Side-chain replacements in an antibody Fv directed at a helix-turn-helix protein

The target was a helix-turn-helix domain-containing protein from Bacillales, and the sequence used may represent a single domain of it. The site lay mainly on its helices, with neighbouring loops and strands at the edges. All structures and effects on binding described here were computed rather than measured, and may be mistaken.

Target sequence: MEYTNIQKIEDVILKTLNSALNNGLVKEWLSLSEAAKYIGVSYNTFIKFRHMGLKVCEIDGIKRVSRKEIDSFLESHSF

Starting Fv: VH: EVKLVESGGGLVQPGGSLRLSCATSGFTFSDYFMAWVRQPPGKALEWLAFITNNPKEPTTDYSASVKGRFTISRDNSQSILYLQMNTLRAEDSATYYCARISPLLAVMDYWGQGTLVTVSA VL: QVLMTQTPLSLPVSLGDQASISCRSSQSLQFLKGFIDLEWYLQKPGQSPKLLIYKASDRASGVPDRFSGSGSGTDFTLKISRVEAEDLGVYYCFQDLSTPPTFGGGTKLEIK

Residues are numbered sequentially along each chain, not by an antibody numbering scheme. In the starting model, heavy-chain CDR-H1 and CDR-H2 gathered around target Y43, while CDR-H3 lay along target N44, K48 and H51. Light-chain CDR-L1 covered the hydrophobic surface around target F49, and CDR-L3 ran beside target S42. Each round made one or more replacements in the current lead, initially the starting design, and was judged against it.

1. Heavy-chain L105F with light-chain L32S and L97F was predicted to impair binding. Light-chain L32 had packed against target F49, F73, L74 and H77, and L97 against target V41, whereas heavy-chain L105 only grazed target K48. The variant could not be placed reliably. Serine would cover a hydrophobic patch poorly, but the replacements could not be judged separately.

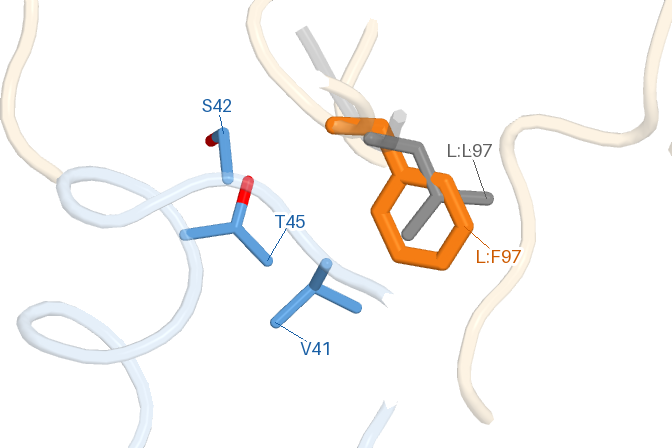
Light-chain L97F near target V41, S42 and T45, with the old side chain gray, the new one orange and target residues blue, as in all close-ups. Throughout, dashed lines are the polar contacts of just the one model drawn; a bond that most other predictions lack is treated as absent in the text.

2. Light-chain E39K and L97F were together predicted to be deleterious. E39, in CDR-L1, had formed a salt bridge with target K48, so lysine would put like charges side by side. That explanation remained tentative, because no dependable complex emerged and L97F was present again.

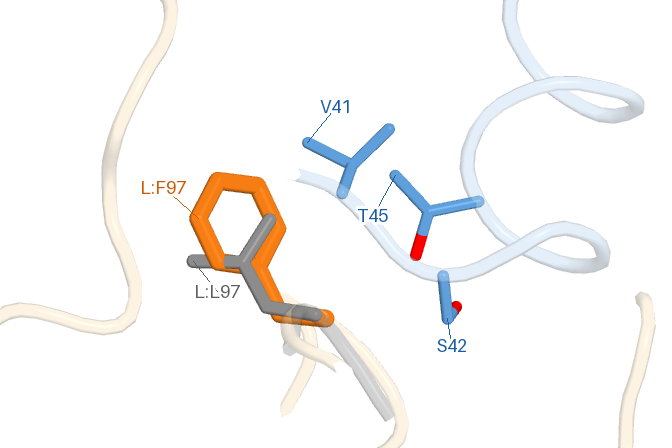
Light-chain L97F beside target V41, S42 and T45.

3. Heavy-chain A106V was predicted to improve binding greatly, and the variant became the current lead. Alanine at this CDR-H3 position had packed against target N44 and K48; valine kept both and also reached I47. Its extra methyl groups probably filled spare room against the helix. The gain came despite the loss of heavy-chain L104 packing on target H51 and of the hydrogen bond from light-chain D37 to target T45.

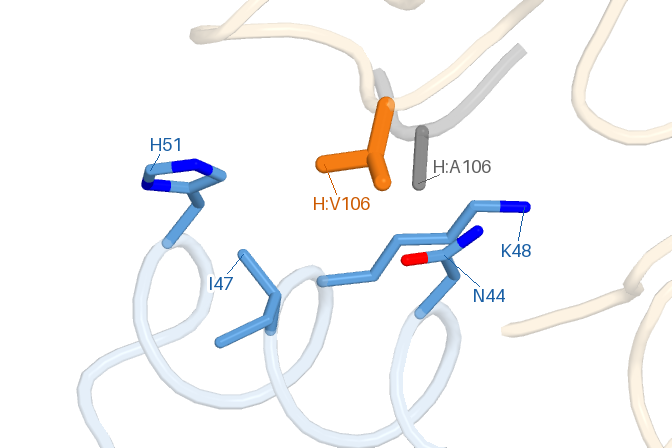
Heavy-chain A106V among target N44, I47, K48 and H51.

4. With light-chain L32I and D96H, the design was predicted to bind far worse. D96, in CDR-L3, had hydrogen-bonded to target S42 and N44, with backbone hydrogen bonding to S42 and T45. A histidine ring might fit this close polar network badly, and isoleucine would reshape the contact with the target F49 patch. The pose was too uncertain to test either idea.

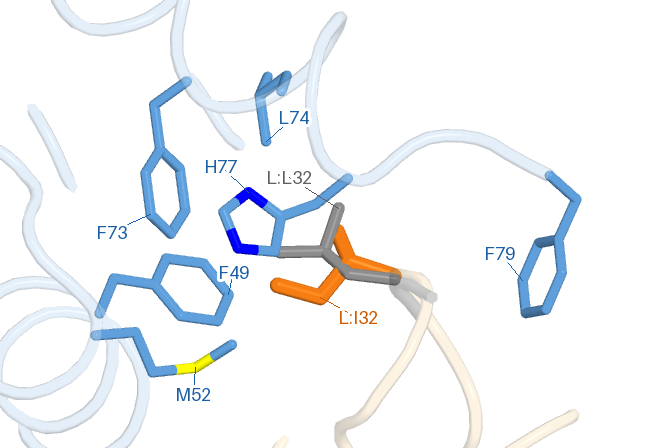
Light-chain L32I facing target F49, F73, L74 and H77.

5. On its own, heavy-chain F50V was predicted to be strongly deleterious. The CDR-H2 phenylalanine had rested against target Y43 and N44, but valine scarcely reached N44, and heavy-chain T59 also lost its packing on target Y43. A short, branched side chain apparently left this part of the interface underfilled.

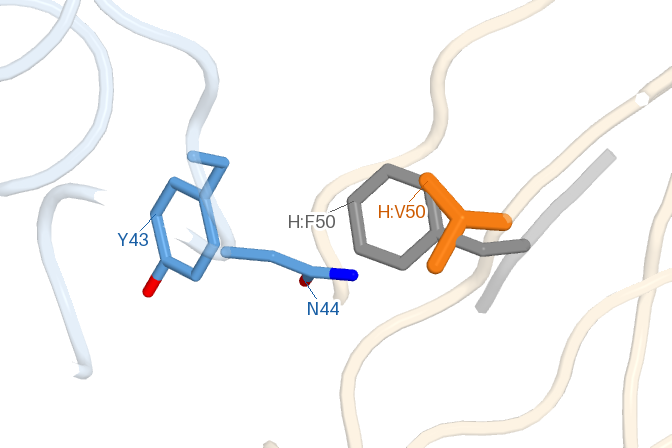
Heavy-chain F50V next to target Y43 and N44.

6. Heavy-chain F50I and V106I, combined with light-chain L97M, were predicted to impair binding severely. Heavy-chain I106 touched the same target residues as valine, and light-chain M97 preserved the backbone hydrogen bond to target S42. Heavy-chain I50 lost target Y43 and only brushed N44, making it the likeliest cause by analogy with round 5.

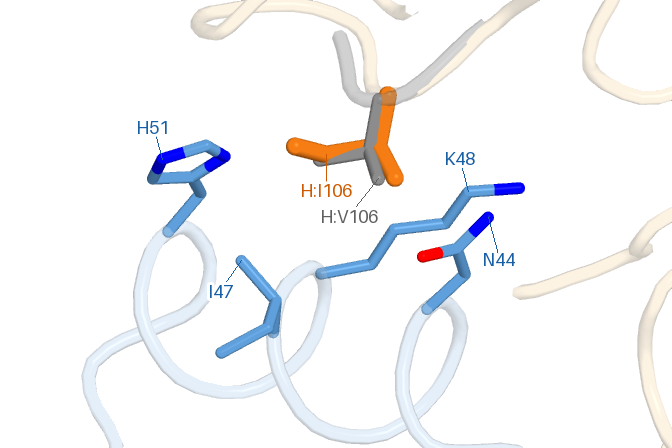
Heavy-chain V106I against target N44, I47, K48 and H51.

7. Light-chain D37E was predicted to be neutral and was not retained. The longer CDR-L1 side chain maintained the salt bridge with target K48 and added packing against it. Either acid seemed able to serve this flexible lysine.

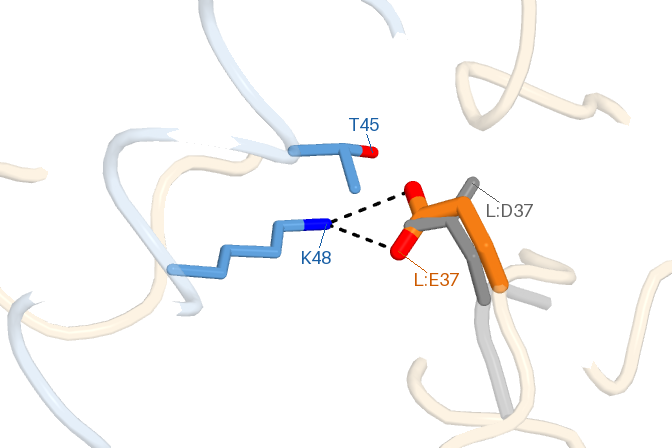
Light-chain D37E with target T45 and K48.

8. The combination of heavy-chain L105F with light-chain F35E and L97G was predicted to bind much worse, and gave no trustworthy pose. Light-chain F35, in CDR-L1, had lain across target T45, K48, F49 and M52. Glutamate would bring charge onto this largely nonpolar surface, while glycine might loosen the CDR-L3 backbone that bonded to target S42. Neither effect was isolated.

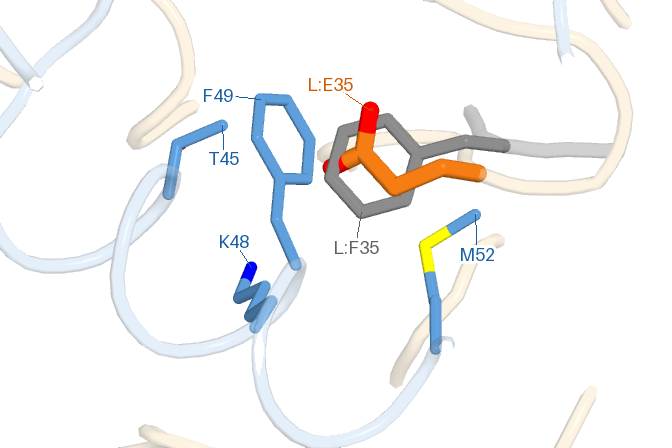
Light-chain F35E over target T45, K48, F49 and M52.

9. Heavy-chain L104S and V106A were predicted to be highly deleterious. Serine kept the backbone hydrogen bond to target H51, but alanine and heavy-chain F50 both lost their packing on target N44. Since V106A undid round 3, it probably accounted for much of the decline.

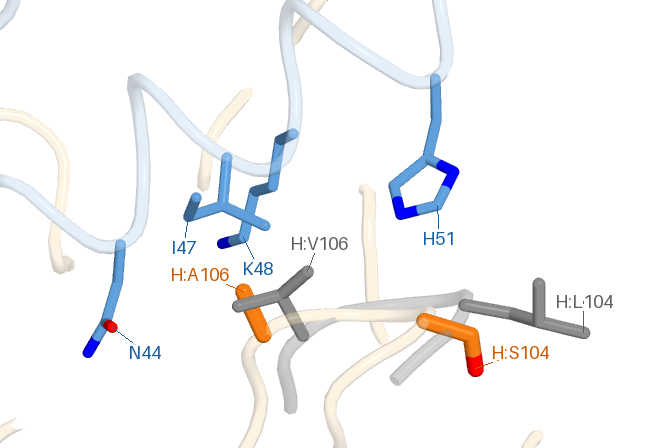
Heavy-chain V106A and L104S alongside target N44, I47, K48 and H51.

10. Light-chain G34S with D96Y was predicted to impair binding markedly. G34, in CDR-L1, had made only glancing contact with target M52. No reliable arrangement was found for the variant, although a bulky ring replacing the aspartate at target S42 and N44 was again a plausible cause.

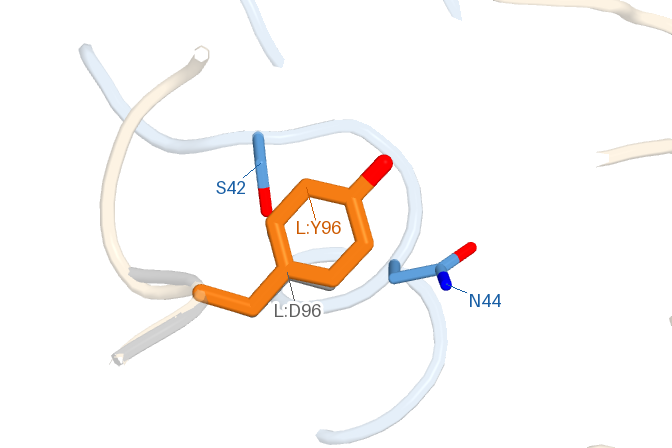
Light-chain D96Y near target S42 and N44.

11. Heavy-chain T52V together with light-chain D96H and T99L was predicted to bind far worse. Heavy-chain T52 had packed on target Y43, and light-chain T99 had skimmed target S42. The new contacts could not be established. As in rounds 4 and 10, light-chain D96 had been removed, which implicated it without proving its role.

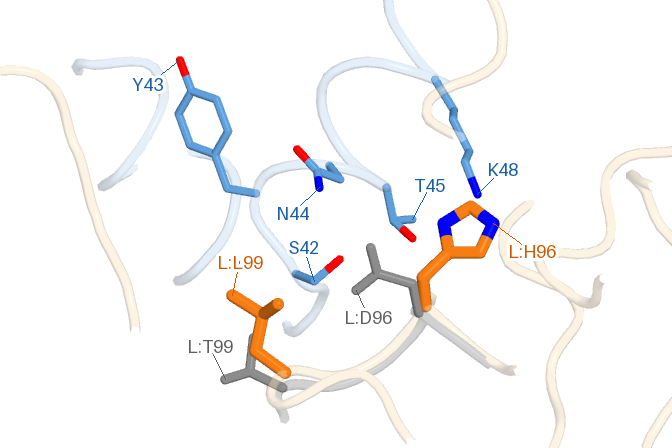
Light-chain D96H and T99L, laid onto the earlier design's pose, near target S42, Y43, N44, T45 and K48.

12. Heavy-chain F50M and light-chain S98R were predicted to be beneficial, and both passed into the current lead. In CDR-L3, serine had hardly touched target S42, whereas arginine reached the backbone of target G40 and formed a hydrogen bond. Methionine made only light contact with target Y43 and N44, so an aromatic ring was evidently not obligatory there. The new bond may have offset lost packing, or the unbranched methionine may have fitted better than valine or isoleucine.

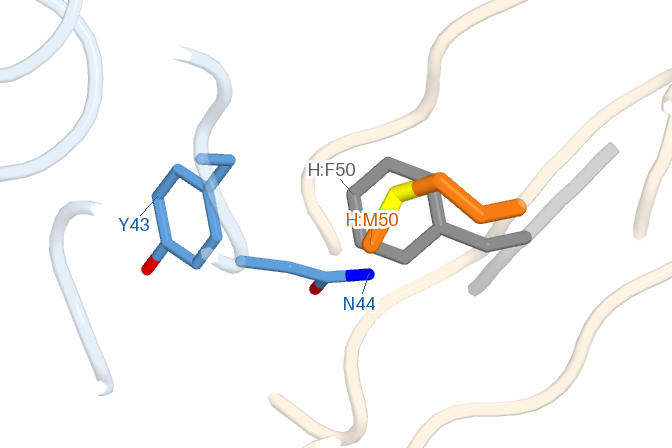
Heavy-chain F50M beside target Y43 and N44.

13. Heavy-chain T52N and L104E with light-chain F31I were predicted to improve binding, and this variant became the current lead. Asparagine added a hydrogen bond to target Y43 while still packing against it. Further along CDR-H2, heavy-chain N54 and K56 gained hydrogen bonds to the backbone of target G61 and D60 respectively, and heavy-chain E57 packed on target I62. Heavy-chain E104 kept the backbone bond to target H51. Light-chain I31 largely gave up the packing of phenylalanine on target I39, V41 and F49. The broader CDR-H2 contact offered the likeliest explanation, though no replacement was tested alone.

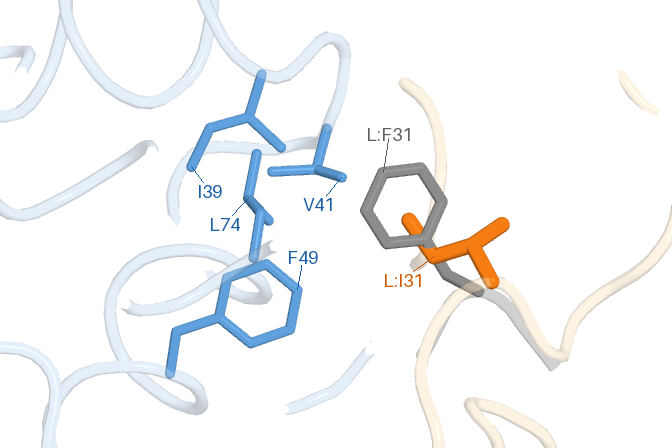
Light-chain F31I near target I39, V41, F49 and L74.

14. Heavy-chain N54E with light-chain K33P and R98S was predicted to be very deleterious. Proline still packed on the target's C-terminal residues but, lacking an amide hydrogen, lost the backbone bond to H77. Serine gave up the bond to target G40. Glutamate exchanged the target G61 bond for a salt bridge with K63, while heavy-chain K56 and E57 lost contacts with target D60, I62 and K63. Any of these losses could have contributed.

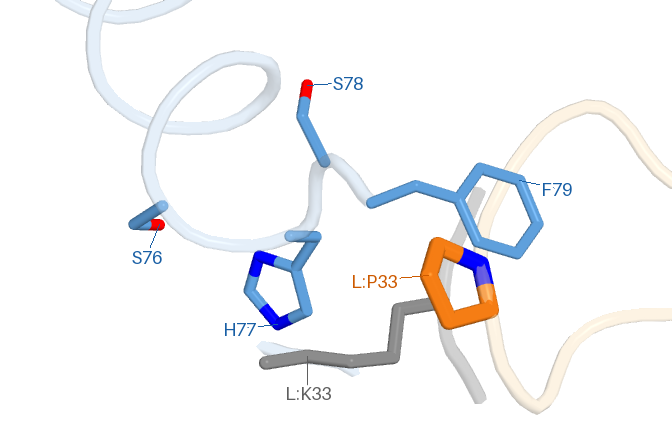
Light-chain K33P against target S76, H77, S78 and F79.

15. Heavy-chain N54D was predicted to leave binding essentially unchanged, so asparagine stayed. Aspartate also traded the hydrogen bond to the target G61 backbone for a salt bridge with K63, but spared the neighbouring contacts. The two interactions appeared to be of similar value.

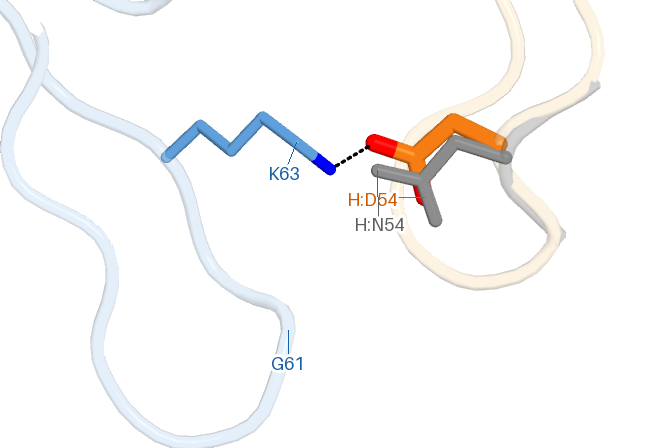
Heavy-chain N54D with target G61 and K63.

16. Light-chain L32Y was likewise predicted to be neutral and was not carried forward. Tyrosine packed on target F49 and L74, but no longer on F73 or H77. Its broad ring may have compensated for the contacts it lost.

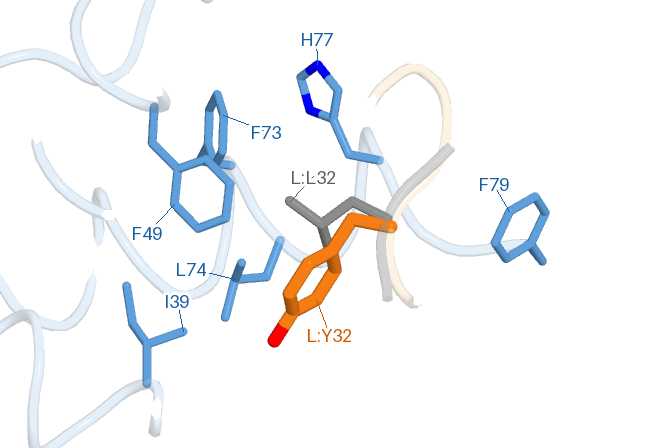
Light-chain L32Y facing target F49, F73, L74 and H77.

17. With heavy-chain E57R and light-chain I31R and D96E, the design was predicted to bind much worse. Heavy-chain E57 had packed on target I62, bonded to the K63 backbone and formed a salt bridge with R64. Arginine held no stable contact, probably through charge repulsion, and the bonds from heavy-chain N54 and K56 disappeared too. Light-chain R31 only grazed target F79. Light-chain E96 lost the side-chain bond to target S42 but gained a salt bridge with K48, leaving its own effect unclear.

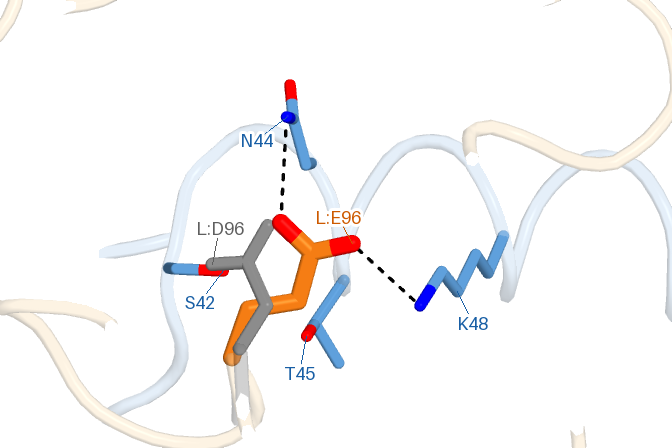
Light-chain D96E among target S42, N44, T45 and K48.

18. Heavy-chain M50Y and light-chain L32T were predicted to impair binding. Tyrosine restored packing on target Y43, but the smaller, more polar threonine kept only target F49 and H77, losing F73 and L74. Light-chain K33 and F35 also lost packing on target F79 and T45 respectively. Poorer coverage by CDR-L1 may have outweighed any gain at Y43.

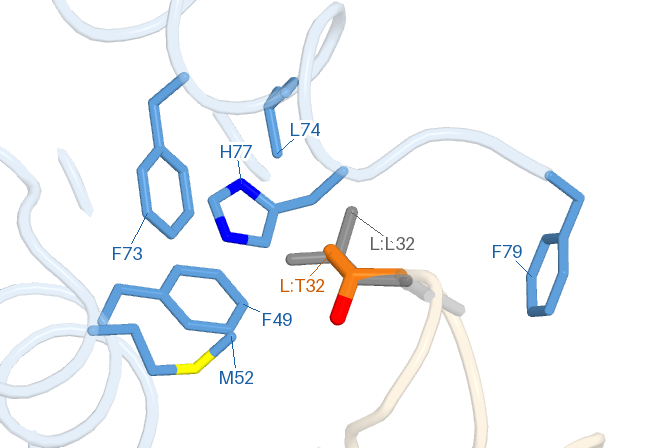
Light-chain L32T opposite target F49, F73, L74 and H77.

The best design was that of round 13, which carried heavy-chain F50M, T52N, L104E and A106V and light-chain F31I and S98R. It was predicted to bind far better than the starting Fv, with a confidently modelled interface.

Final Fv: VH: EVKLVESGGGLVQPGGSLRLSCATSGFTFSDYFMAWVRQPPGKALEWLAMINNNPKEPTTDYSASVKGRFTISRDNSQSILYLQMNTLRAEDSATYYCARISPELVVMDYWGQGTLVTVSA VL: QVLMTQTPLSLPVSLGDQASISCRSSQSLQILKGFIDLEWYLQKPGQSPKLLIYKASDRASGVPDRFSGSGSGTDFTLKISRVEAEDLGVYYCFQDLRTPPTFGGGTKLEIK

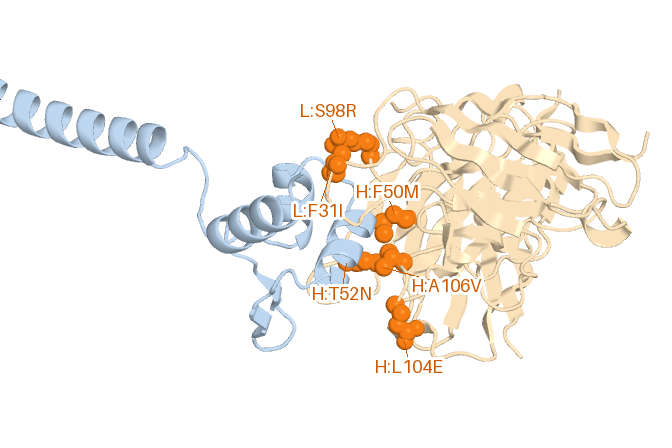
The whole final complex, with the target pale blue, the binder pale orange and the side chains that differ from the start as orange spheres.

The predictions most clearly favored valine over alanine at heavy-chain 106, against target N44, I47 and K48. They also favored substantial hydrophobic side chains on the surface around target F49: leucine or tyrosine at light-chain 32 and, less directly, phenylalanine at light-chain 35. Target K48 was paired with acids at light-chain 37 and 39, and target S42 and N44 with light-chain D96. Target Y43 was served by heavy-chain F33, N52 and T59, with methionine or phenylalanine at heavy-chain 50.

At the edges, the favored design used heavy-chain E57 against target R64, light-chain R98 against the target G40 backbone, and the backbone of light-chain K33 against target H77. The predictions argued against short, branched residues at heavy-chain 50. More tentatively, since the evidence came from combined replacements, they disfavored rings at light-chain 96, small polar residues at light-chain 32, proline at light-chain 33, and positive charges facing target K48 or R64.